# Varying an antibody Fv against a PepSY-like protein

The target is a putative beta-lactamase-inhibitor-like PepSY-like domain-containing protein from Flavobacteriaceae.

Target sequence: MKKVILSTCIALFSLGLVAQTNTTNLPSKAQDFIKQNFASLSVSEVKENSNWKIWEDDKYEVTLSNGIELDFNENGEIIEIDSKNNEAISLSVLPTNISSYLKENYPDAQVIGWEKQKNEQEVELADGTELEFDELGKFRRID

Starting Fv, numbered sequentially along each chain: VH: QVQLVQSGAEVKKPGASVKVSCKAFGYGFLFYQVHWVRQAPGQGLEWVGWIHPYTGITNYAQKFQGRVTMTRDTSISTAYMELSRLRSDDTAVYYCARSGRFLRALGIWGQGTMVTVSS VL: DIQMTQSPSSVSASVGDRVTIACRASESIDEKLNWYQQRPGKAPQLLIYAADDLKSGVPSRFSGSGSGTDFTLTINSLQPEDFATYYCQQSYTRRLTFGGGTKLEIK

Computed backbone of the complex, before any changes:
Amino acid sequence: MKKVILSTCIALFSLGLVAQTNTTNLPSKAQDFIKQNFASLSVSEVKENSNWKIWEDDKYEVTLSNGIELDFNENGEIIEIDSKNNEAISLSVLPTNISSYLKENYPDAQVIGWEKQKNEQEVELADGTELEFDELGKFRRID
Amino acid sequence: QVQLVQSGAEVKKPGASVKVSCKAFGYGFLFYQVHWVRQAPGQGLEWVGWIHPYTGITNYAQKFQGRVTMTRDTSISTAYMELSRLRSDDTAVYYCARSGRFLRALGIWGQGTMVTVSS
Amino acid sequence: DIQMTQSPSSVSASVGDRVTIACRASESIDEKLNWYQQRPGKAPQLLIYAADDLKSGVPSRFSGSGSGTDFTLTINSLQPEDFATYYCQQSYTRRLTFGGGTKLEIK
Repeated sequence: MKKVILSTCIALFSLGLVAQTNTTNLPSKAQDFIKQNFASLSVSEVKENSNWKIWEDDKYEVTLSNGIELDFNENGEIIEIDSKNNEAISLSVLPTNISSYLKENYPDAQVIGWEKQKNEQEVELADGTELEFDELGKFRRID
Repeated sequence: QVQLVQSGAEVKKPGASVKVSCKAFGYGFLFYQVHWVRQAPGQGLEWVGWIHPYTGITNYAQKFQGRVTMTRDTSISTAYMELSRLRSDDTAVYYCARSGRFLRALGIWGQGTMVTVSS
Repeated sequence: DIQMTQSPSSVSASVGDRVTIACRASESIDEKLNWYQQRPGKAPQLLIYAADDLKSGVPSRFSGSGSGTDFTLTINSLQPEDFATYYCQQSYTRRLTFGGGTKLEIK
């Protein structure tokens, strides 16, 4: 679907085409997270209060143009990032304690998933390794 | 809206194989694990294994190692479980179920597929 | 693999009663314990995950507690639809295991 915004044809193609998917339904925190961490990608889909997931907190599901999925809670805080096709997730988008641990202990690893749960956080690496961290990002164990 | 729909009942002889399908609707198939759980008549639930649709990585219960193969076709959002060298005690309802990648609680279940193994 | 032991294997109770069902793991599983309800002829349904978190839509009369090796499911003020079989399941390891089940029957 495209909304042809003729006034933006003059200002011109820079933003109108990029904003084809409406993100104004997302909380400002979620919009800011996407701008800050995924500025080179466009949003291809937004699902609000979507189908039941295991987590009641999952309020907004955002799919980016490269197929990465971002899940936000009702307050717009990021709670899950999933990559497909082994596209690495930048360590800079992960909580600081987790990114520091990965830089020190898994410097060559490619992260393909991160999820924040009530009492823990989980990271998946491209080789299938699963790492568990506590809610504050302190390493617990390899699953 | 979110659902798992399984293939129909199967009747097999001992020594044969069976392949049960589980088609996903209404969610991003690659982002959730698919599990298989069986239940023999009058018995409890028995976990068979899971497949990660994105990576293709599997984990099977020890009891089924060497007899079970789990696969998926991402183009049609469908998971499969194949059980070989069937015995009469493999007679059961086989369920597929979905969990998250990390919290493996089975929140969405298929309707079940009855597999009967009789001589 | 981690063994999950449920007790009792069956319990008879009346509408309005409080019932507790126990689940014990053979080793610590932290809080990675889930509870399921299965009505006759139906697929199981998730009730509780992570020991004490109710799945959306599950009545508040259901509650879970425990960590480590000992867990309980409590049903307050039983309703007719609660007469079913209940299973615990650990997700601490990649190979999941279920308890043997507890059948809750009307008395």

All structures and binding changes here are computed predictions, not measurements.

## 1. Light-chain Y92F

Q: Our template, the best design so far, is initially the starting Fv. Its light-chain Y92 rests against target R141, with a backbone hydrogen bond. Is the Y92F variant predicted to bind more strongly or more weakly?

A: More weakly, so the template stays. The variant cannot be placed reliably on the target. The hydroxyl seems to matter, though the contacts do not explain why.

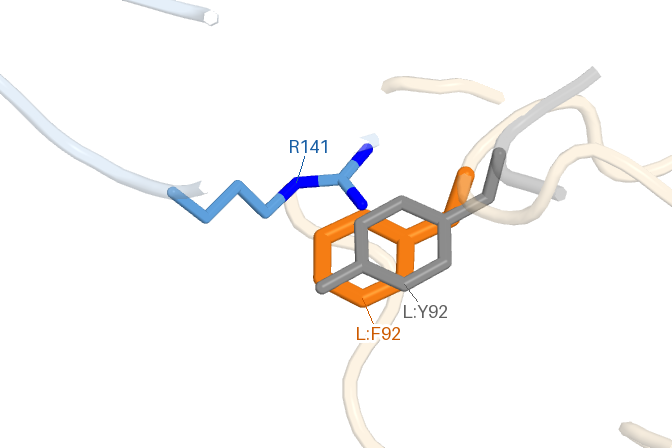
Light-chain Y92F beside target R141, with the old side chain gray, the new one orange and the target blue. The close-ups each come from a single predicted structure, whose polar contacts are dashed; the discussion ignores those that don't recur across predictions.

## 2. Heavy-chain F31K

Q: Heavy-chain F31 lies against target E69, D82 and S83. Suppose it becomes lysine. Would we expect a poorer binder?

A: No, a better one, and F31K enters the template. The lysine forms salt bridges with target E61 and D71. A positive charge probably suits this acidic patch better than a nonpolar ring, despite nearby target K53 and a lost hydrogen bond between heavy-chain R101 and the backbone of target I112.

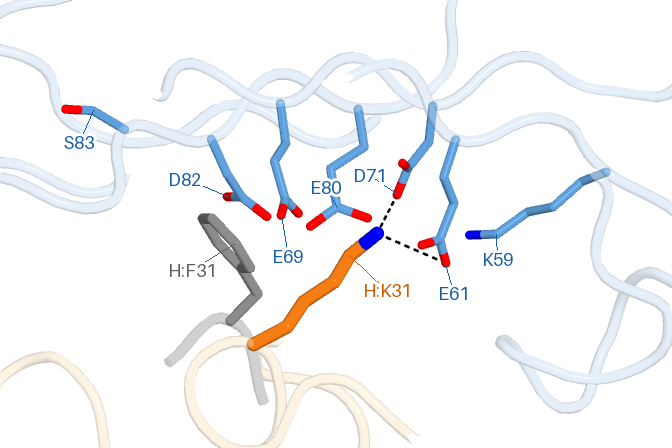
Heavy-chain F31K with target E61, E69, D71, D82 and S83.

## 3. Heavy-chain G28N

Q: Heavy-chain G28 has no lasting contact with the target. Help me check this one: is the G28N version a better predicted binder than the template?

A: No, they are on par, and we keep glycine. Asparagine hydrogen-bonds to target E69, but that bond may merely replace one with water.

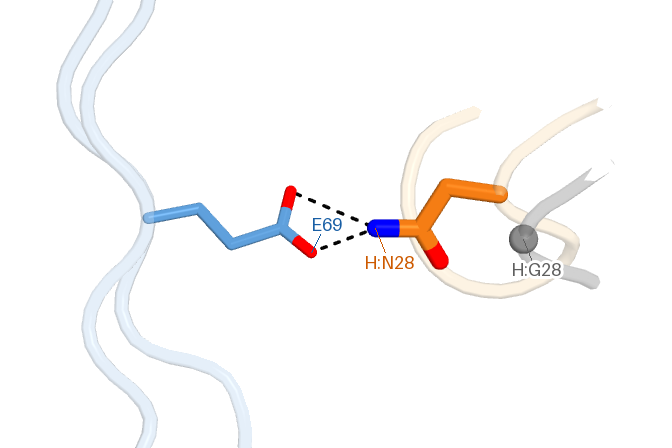
Heavy-chain G28N near target E69.

## 4. Heavy-chain H52Y/light-chain E31D

Q: Heavy-chain H52 has no consistent partner in this template, while light-chain E31 sits near the similarly charged target E120. Does H52Y/E31D give better modelled affinity?

A: No, about equal affinity, so neither mutation is kept. Tyrosine only grazes target E124, aspartate makes no stable contact, and heavy-chain K31 loses its bridge to target E61. Small gains and losses may cancel.

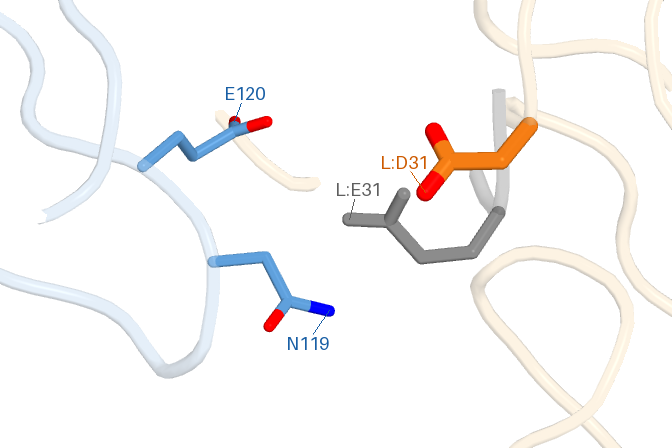
Light-chain E31D with target N119 and E120.

## 5. Light-chain R94N

Q: Light-chain R94 lies against target E130, forms a salt bridge with it and hydrogen-bonds to the backbone of target G128. Is R94N harmful or helpful?

A: Very harmful to predicted binding, so arginine stays. No trustworthy binding arrangement emerges. Short, neutral asparagine cannot supply the salt bridge and probably cannot reach that backbone.

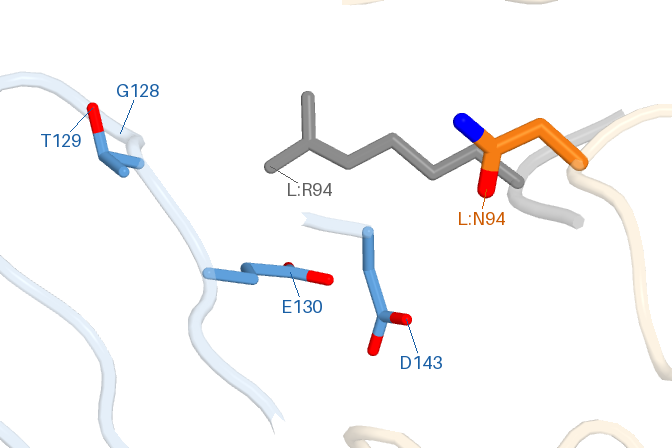
Light-chain R94N with target G128, T129, E130 and D143.

## 6. Light-chain D53W

Q: Light-chain D53 makes a salt bridge with target K118. Is the D53W variant a stronger or weaker binder than the template?

A: Weaker, by prediction, and we set it aside. Tryptophan leans against the same lysine, but that packing apparently fails to replace the charge pair. Even an acidic target has spots that favor an acidic partner.

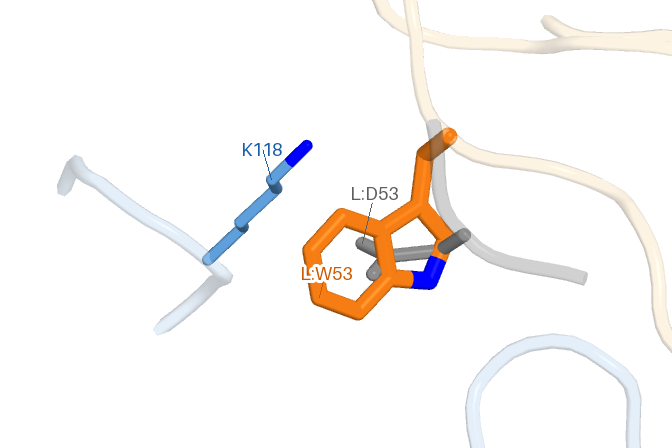
Light-chain D53W beside target K118.

## 7. Heavy-chain R101Y

Q: Heavy-chain R101, in CDR-H3, forms salt bridges with target D82 and E124. Suppose R101Y were present. Would the Fv become a poorer binder?

A: Yes, a far poorer one as modelled, so the template stands. The variant has no dependable pose to inspect. Losing the salt bridges while forcing in a bulky, rigid ring may be more than this site can accommodate.

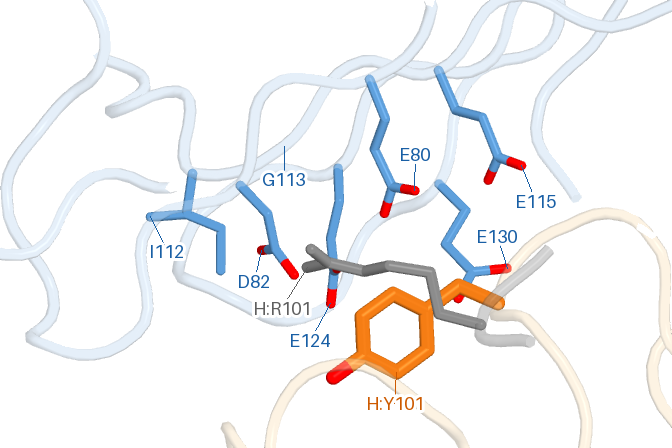
Heavy-chain R101Y with target E80, D82, E124 and E130.

## 8. Heavy-chain R104K/light-chain K32P

Q: Heavy-chain R104 pairs its charge with target E130, as light-chain K32 does with target E120. What is your verdict: is the R104K/K32P version the better binder?

A: No, it is predicted to be much poorer, and both mutations are dropped. Its position on the target is uncertain. Proline removes a charge and may distort CDR-L1, while lysine lacks arginine's reach, but we cannot divide the blame.

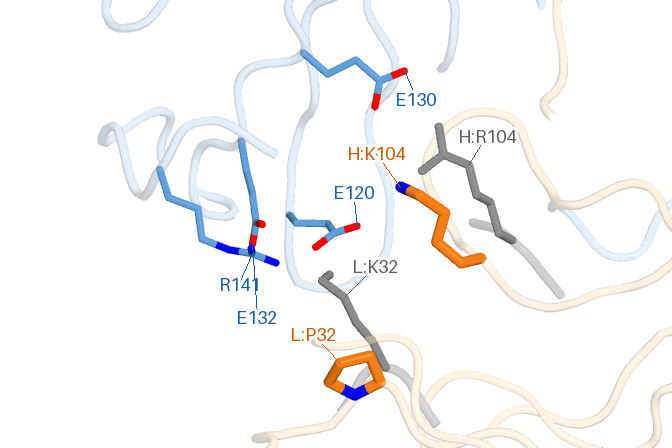
Heavy-chain R104K/light-chain K32P with target E120, E130, E132 and R141.

## 9. Heavy-chain L103G/A105R

Q: Heavy-chain L103 touches target W55, whereas heavy-chain A105 has no regular partner. Does L103G/A105R improve the computed affinity?

A: No, it is about equal, and the template is unchanged. Glycine just brushes target Q117 and E122, while arginine takes over the packing against target W55. One contact plausibly stands in for the other.

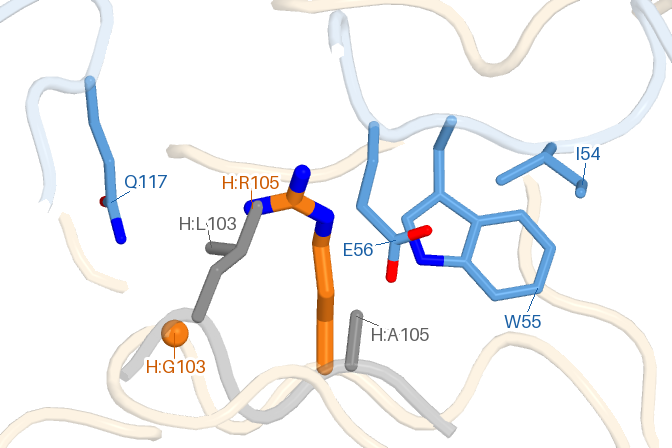
Heavy-chain L103G/A105R with target I54, W55, E56 and Q117.

## 10. Light-chain R94Y

Q: Return to light-chain R94, which holds target E130 and the backbone of target G128. Does R94Y hurt or help?

A: It hurts predicted binding badly, and we retain arginine. No convincing complex is modelled. Since a large ring fares poorly just as a small amide does, this CDR-L3 position likely depends on arginine's charge and hydrogen-bonding geometry.

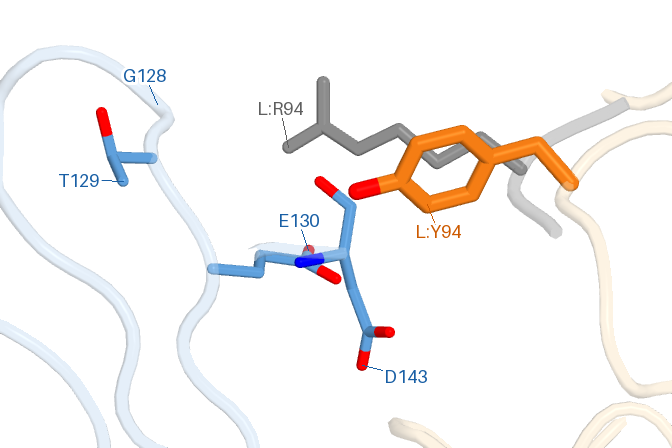
Light-chain R94Y with target G128, T129, E130 and D143.

## 11. Heavy-chain G100K

Q: Heavy-chain G100 sits in CDR-H3 without steadily touching the target. Should we expect the G100K variant to be a stronger or weaker binder?

A: Stronger, and it becomes the template. Lysine forms a salt bridge with target D58. Elsewhere, heavy-chain V2 and R98 now contact target W55, and heavy-chain Y32 hydrogen-bonds to target D57. The added charge probably helps engage this acidic stretch.

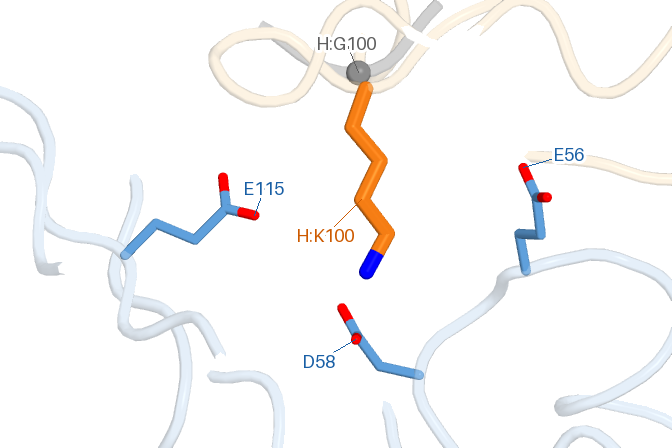
Heavy-chain G100K with target E56, D58 and E115.

## 12. Heavy-chain K100A/F102R

Q: Heavy-chain K100 pairs with target D58, and heavy-chain F102 lies across target E115, E122, E124 and E130. With K100A/F102R present, would predicted binding be poorer?

A: Yes, poorer, so we keep neither. Alanine touches target W55, while arginine forms a salt bridge with target D57, hydrogen-bonds to the target W55 backbone and rests against target Q117. These contacts apparently do not repay the lost lysine bridge and ring packing, though either mutation could be responsible.

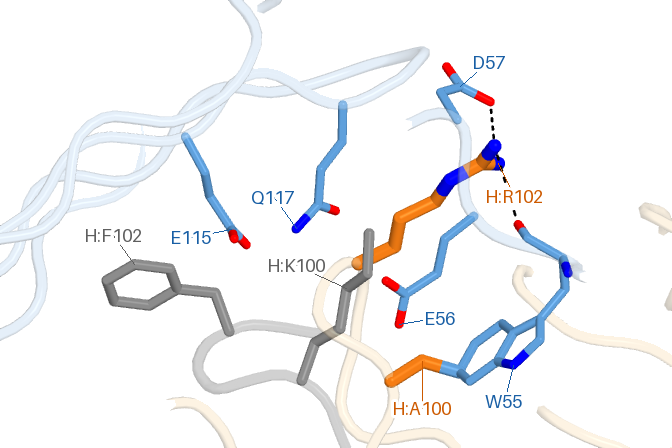
Heavy-chain K100A/F102R, with the old binder laid onto the new pose, near target W55, D57, E115 and Q117.

## 13. Light-chain K32T

Q: Light-chain K32 forms salt bridges with target E120 and E132, but also sits near the positive target R141. Does K32T give better affinity than the template has?

A: No, far poorer predicted affinity, so lysine stays. The variant finds no well-defined placement. Short, uncharged threonine gives up salt bridges that probably outweigh any repulsion. This loss of charge could also explain the variant containing K32P.

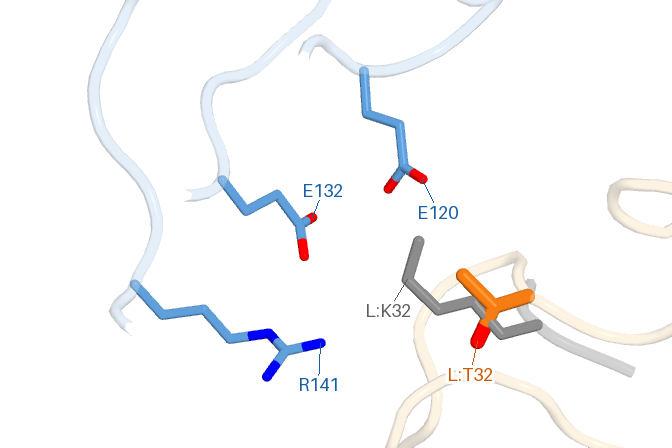
Light-chain K32T with target E120, E132 and R141.

## 14. Heavy-chain R101V/light-chain Y49R

Q: Heavy-chain R101 still bridges to target D82 and E124, while light-chain Y49, in the framework, has no persistent contact. Check this with me: is the R101V/Y49R version a better binder?

A: Yes, it is the better predicted binder, and both mutations join the template. Valine nestles against target E124 and E130, and the new arginine against target W55. The pose shifts: heavy-chain L30 meets target K84, heavy-chain H52 hydrogen-bonds to target E124, and heavy-chain K31 leaves target D58 and E61 and lies against target D82. Compact valine may permit a fit that tyrosine cannot, but neither mutation can claim the credit alone.

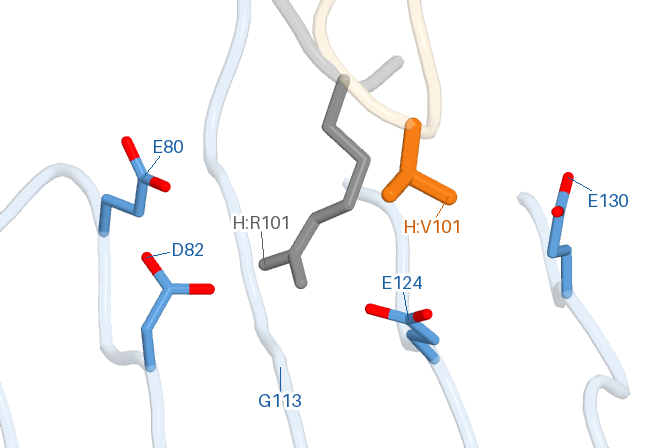
Heavy-chain R101V with target D82, E124 and E130.

## 15. Heavy-chain K100H

Q: Heavy-chain K100 now forms salt bridges with target E80 and E115, also packing against the latter. Is K100H harmful or helpful?

A: Harmful, according to the prediction, and the template holds. Histidine manages only a hydrogen bond to target E115. Shorter and mostly neutral, it is probably a poorer match for these carboxylates.

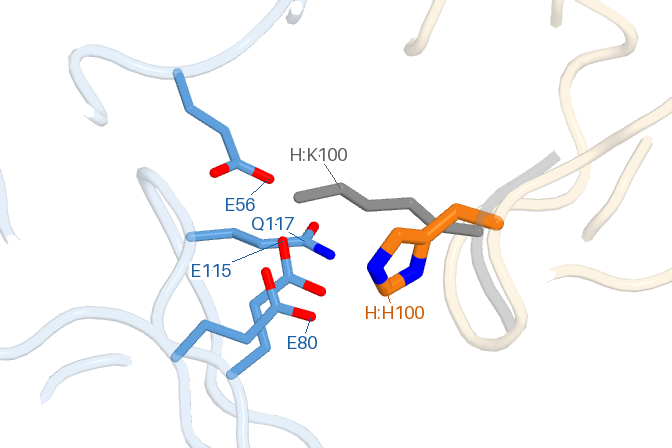
Heavy-chain K100H with target E56, E80, E115 and Q117.

## What this target wants

The best design is variant 14, predicted to bind far better than the start. It carries heavy-chain F31K/G100K/R101V and light-chain Y49R.

Final Fv: VH: QVQLVQSGAEVKKPGASVKVSCKAFGYGFLKYQVHWVRQAPGQGLEWVGWIHPYTGITNYAQKFQGRVTMTRDTSISTAYMELSRLRSDDTAVYYCARSKVFLRALGIWGQGTMVTVSS VL: DIQMTQSPSSVSASVGDRVTIACRASESIDEKLNWYQQRPGKAPQLLIRAADDLKSGVPSRFSGSGSGTDFTLTINSLQPEDFATYYCQQSYTRRLTFGGGTKLEIK

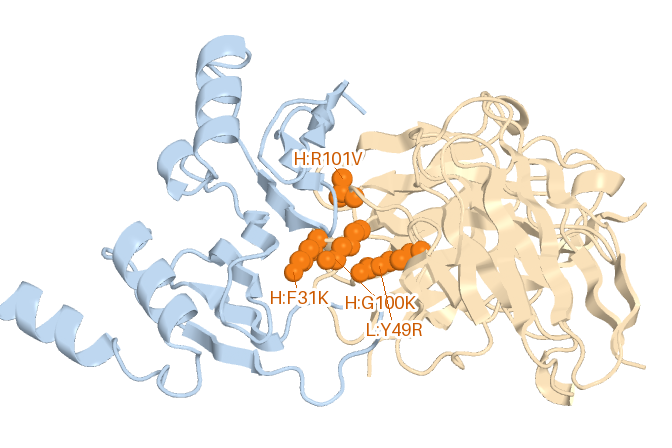
The final complex, with the target pale blue, the binder pale orange and side chains that differ from the start as orange spheres.

The predictions favor long, positive side chains facing the target's acidic strands. Heavy-chain K31 meets target E69, D71, E80 and D82, and heavy-chain K100 meets target E80 and E115. Light-chain K32 pairs with target E120 and E132, while light-chain R94 and heavy-chain R104 share target E130.

Between these charges, the favored design uses nonpolar packing from compact heavy-chain V101 and aromatic heavy-chain F102, with light-chain R49 against target W55. Support for these three residues comes from paired mutations, so it is less direct. At the target's basic spots, the predictions prefer light-chain D53 opposite target K118 and light-chain Y92 against target R141.

They argue against neutral replacements for light-chain K32, D53 or R94 or heavy-chain K100, against tyrosine at heavy-chain 101, and against removing the light-chain Y92 hydroxyl. An extra hydrogen bond alone need not improve predicted binding, whereas both single mutations that do improve it put a lysine within reach of the target's carboxylates.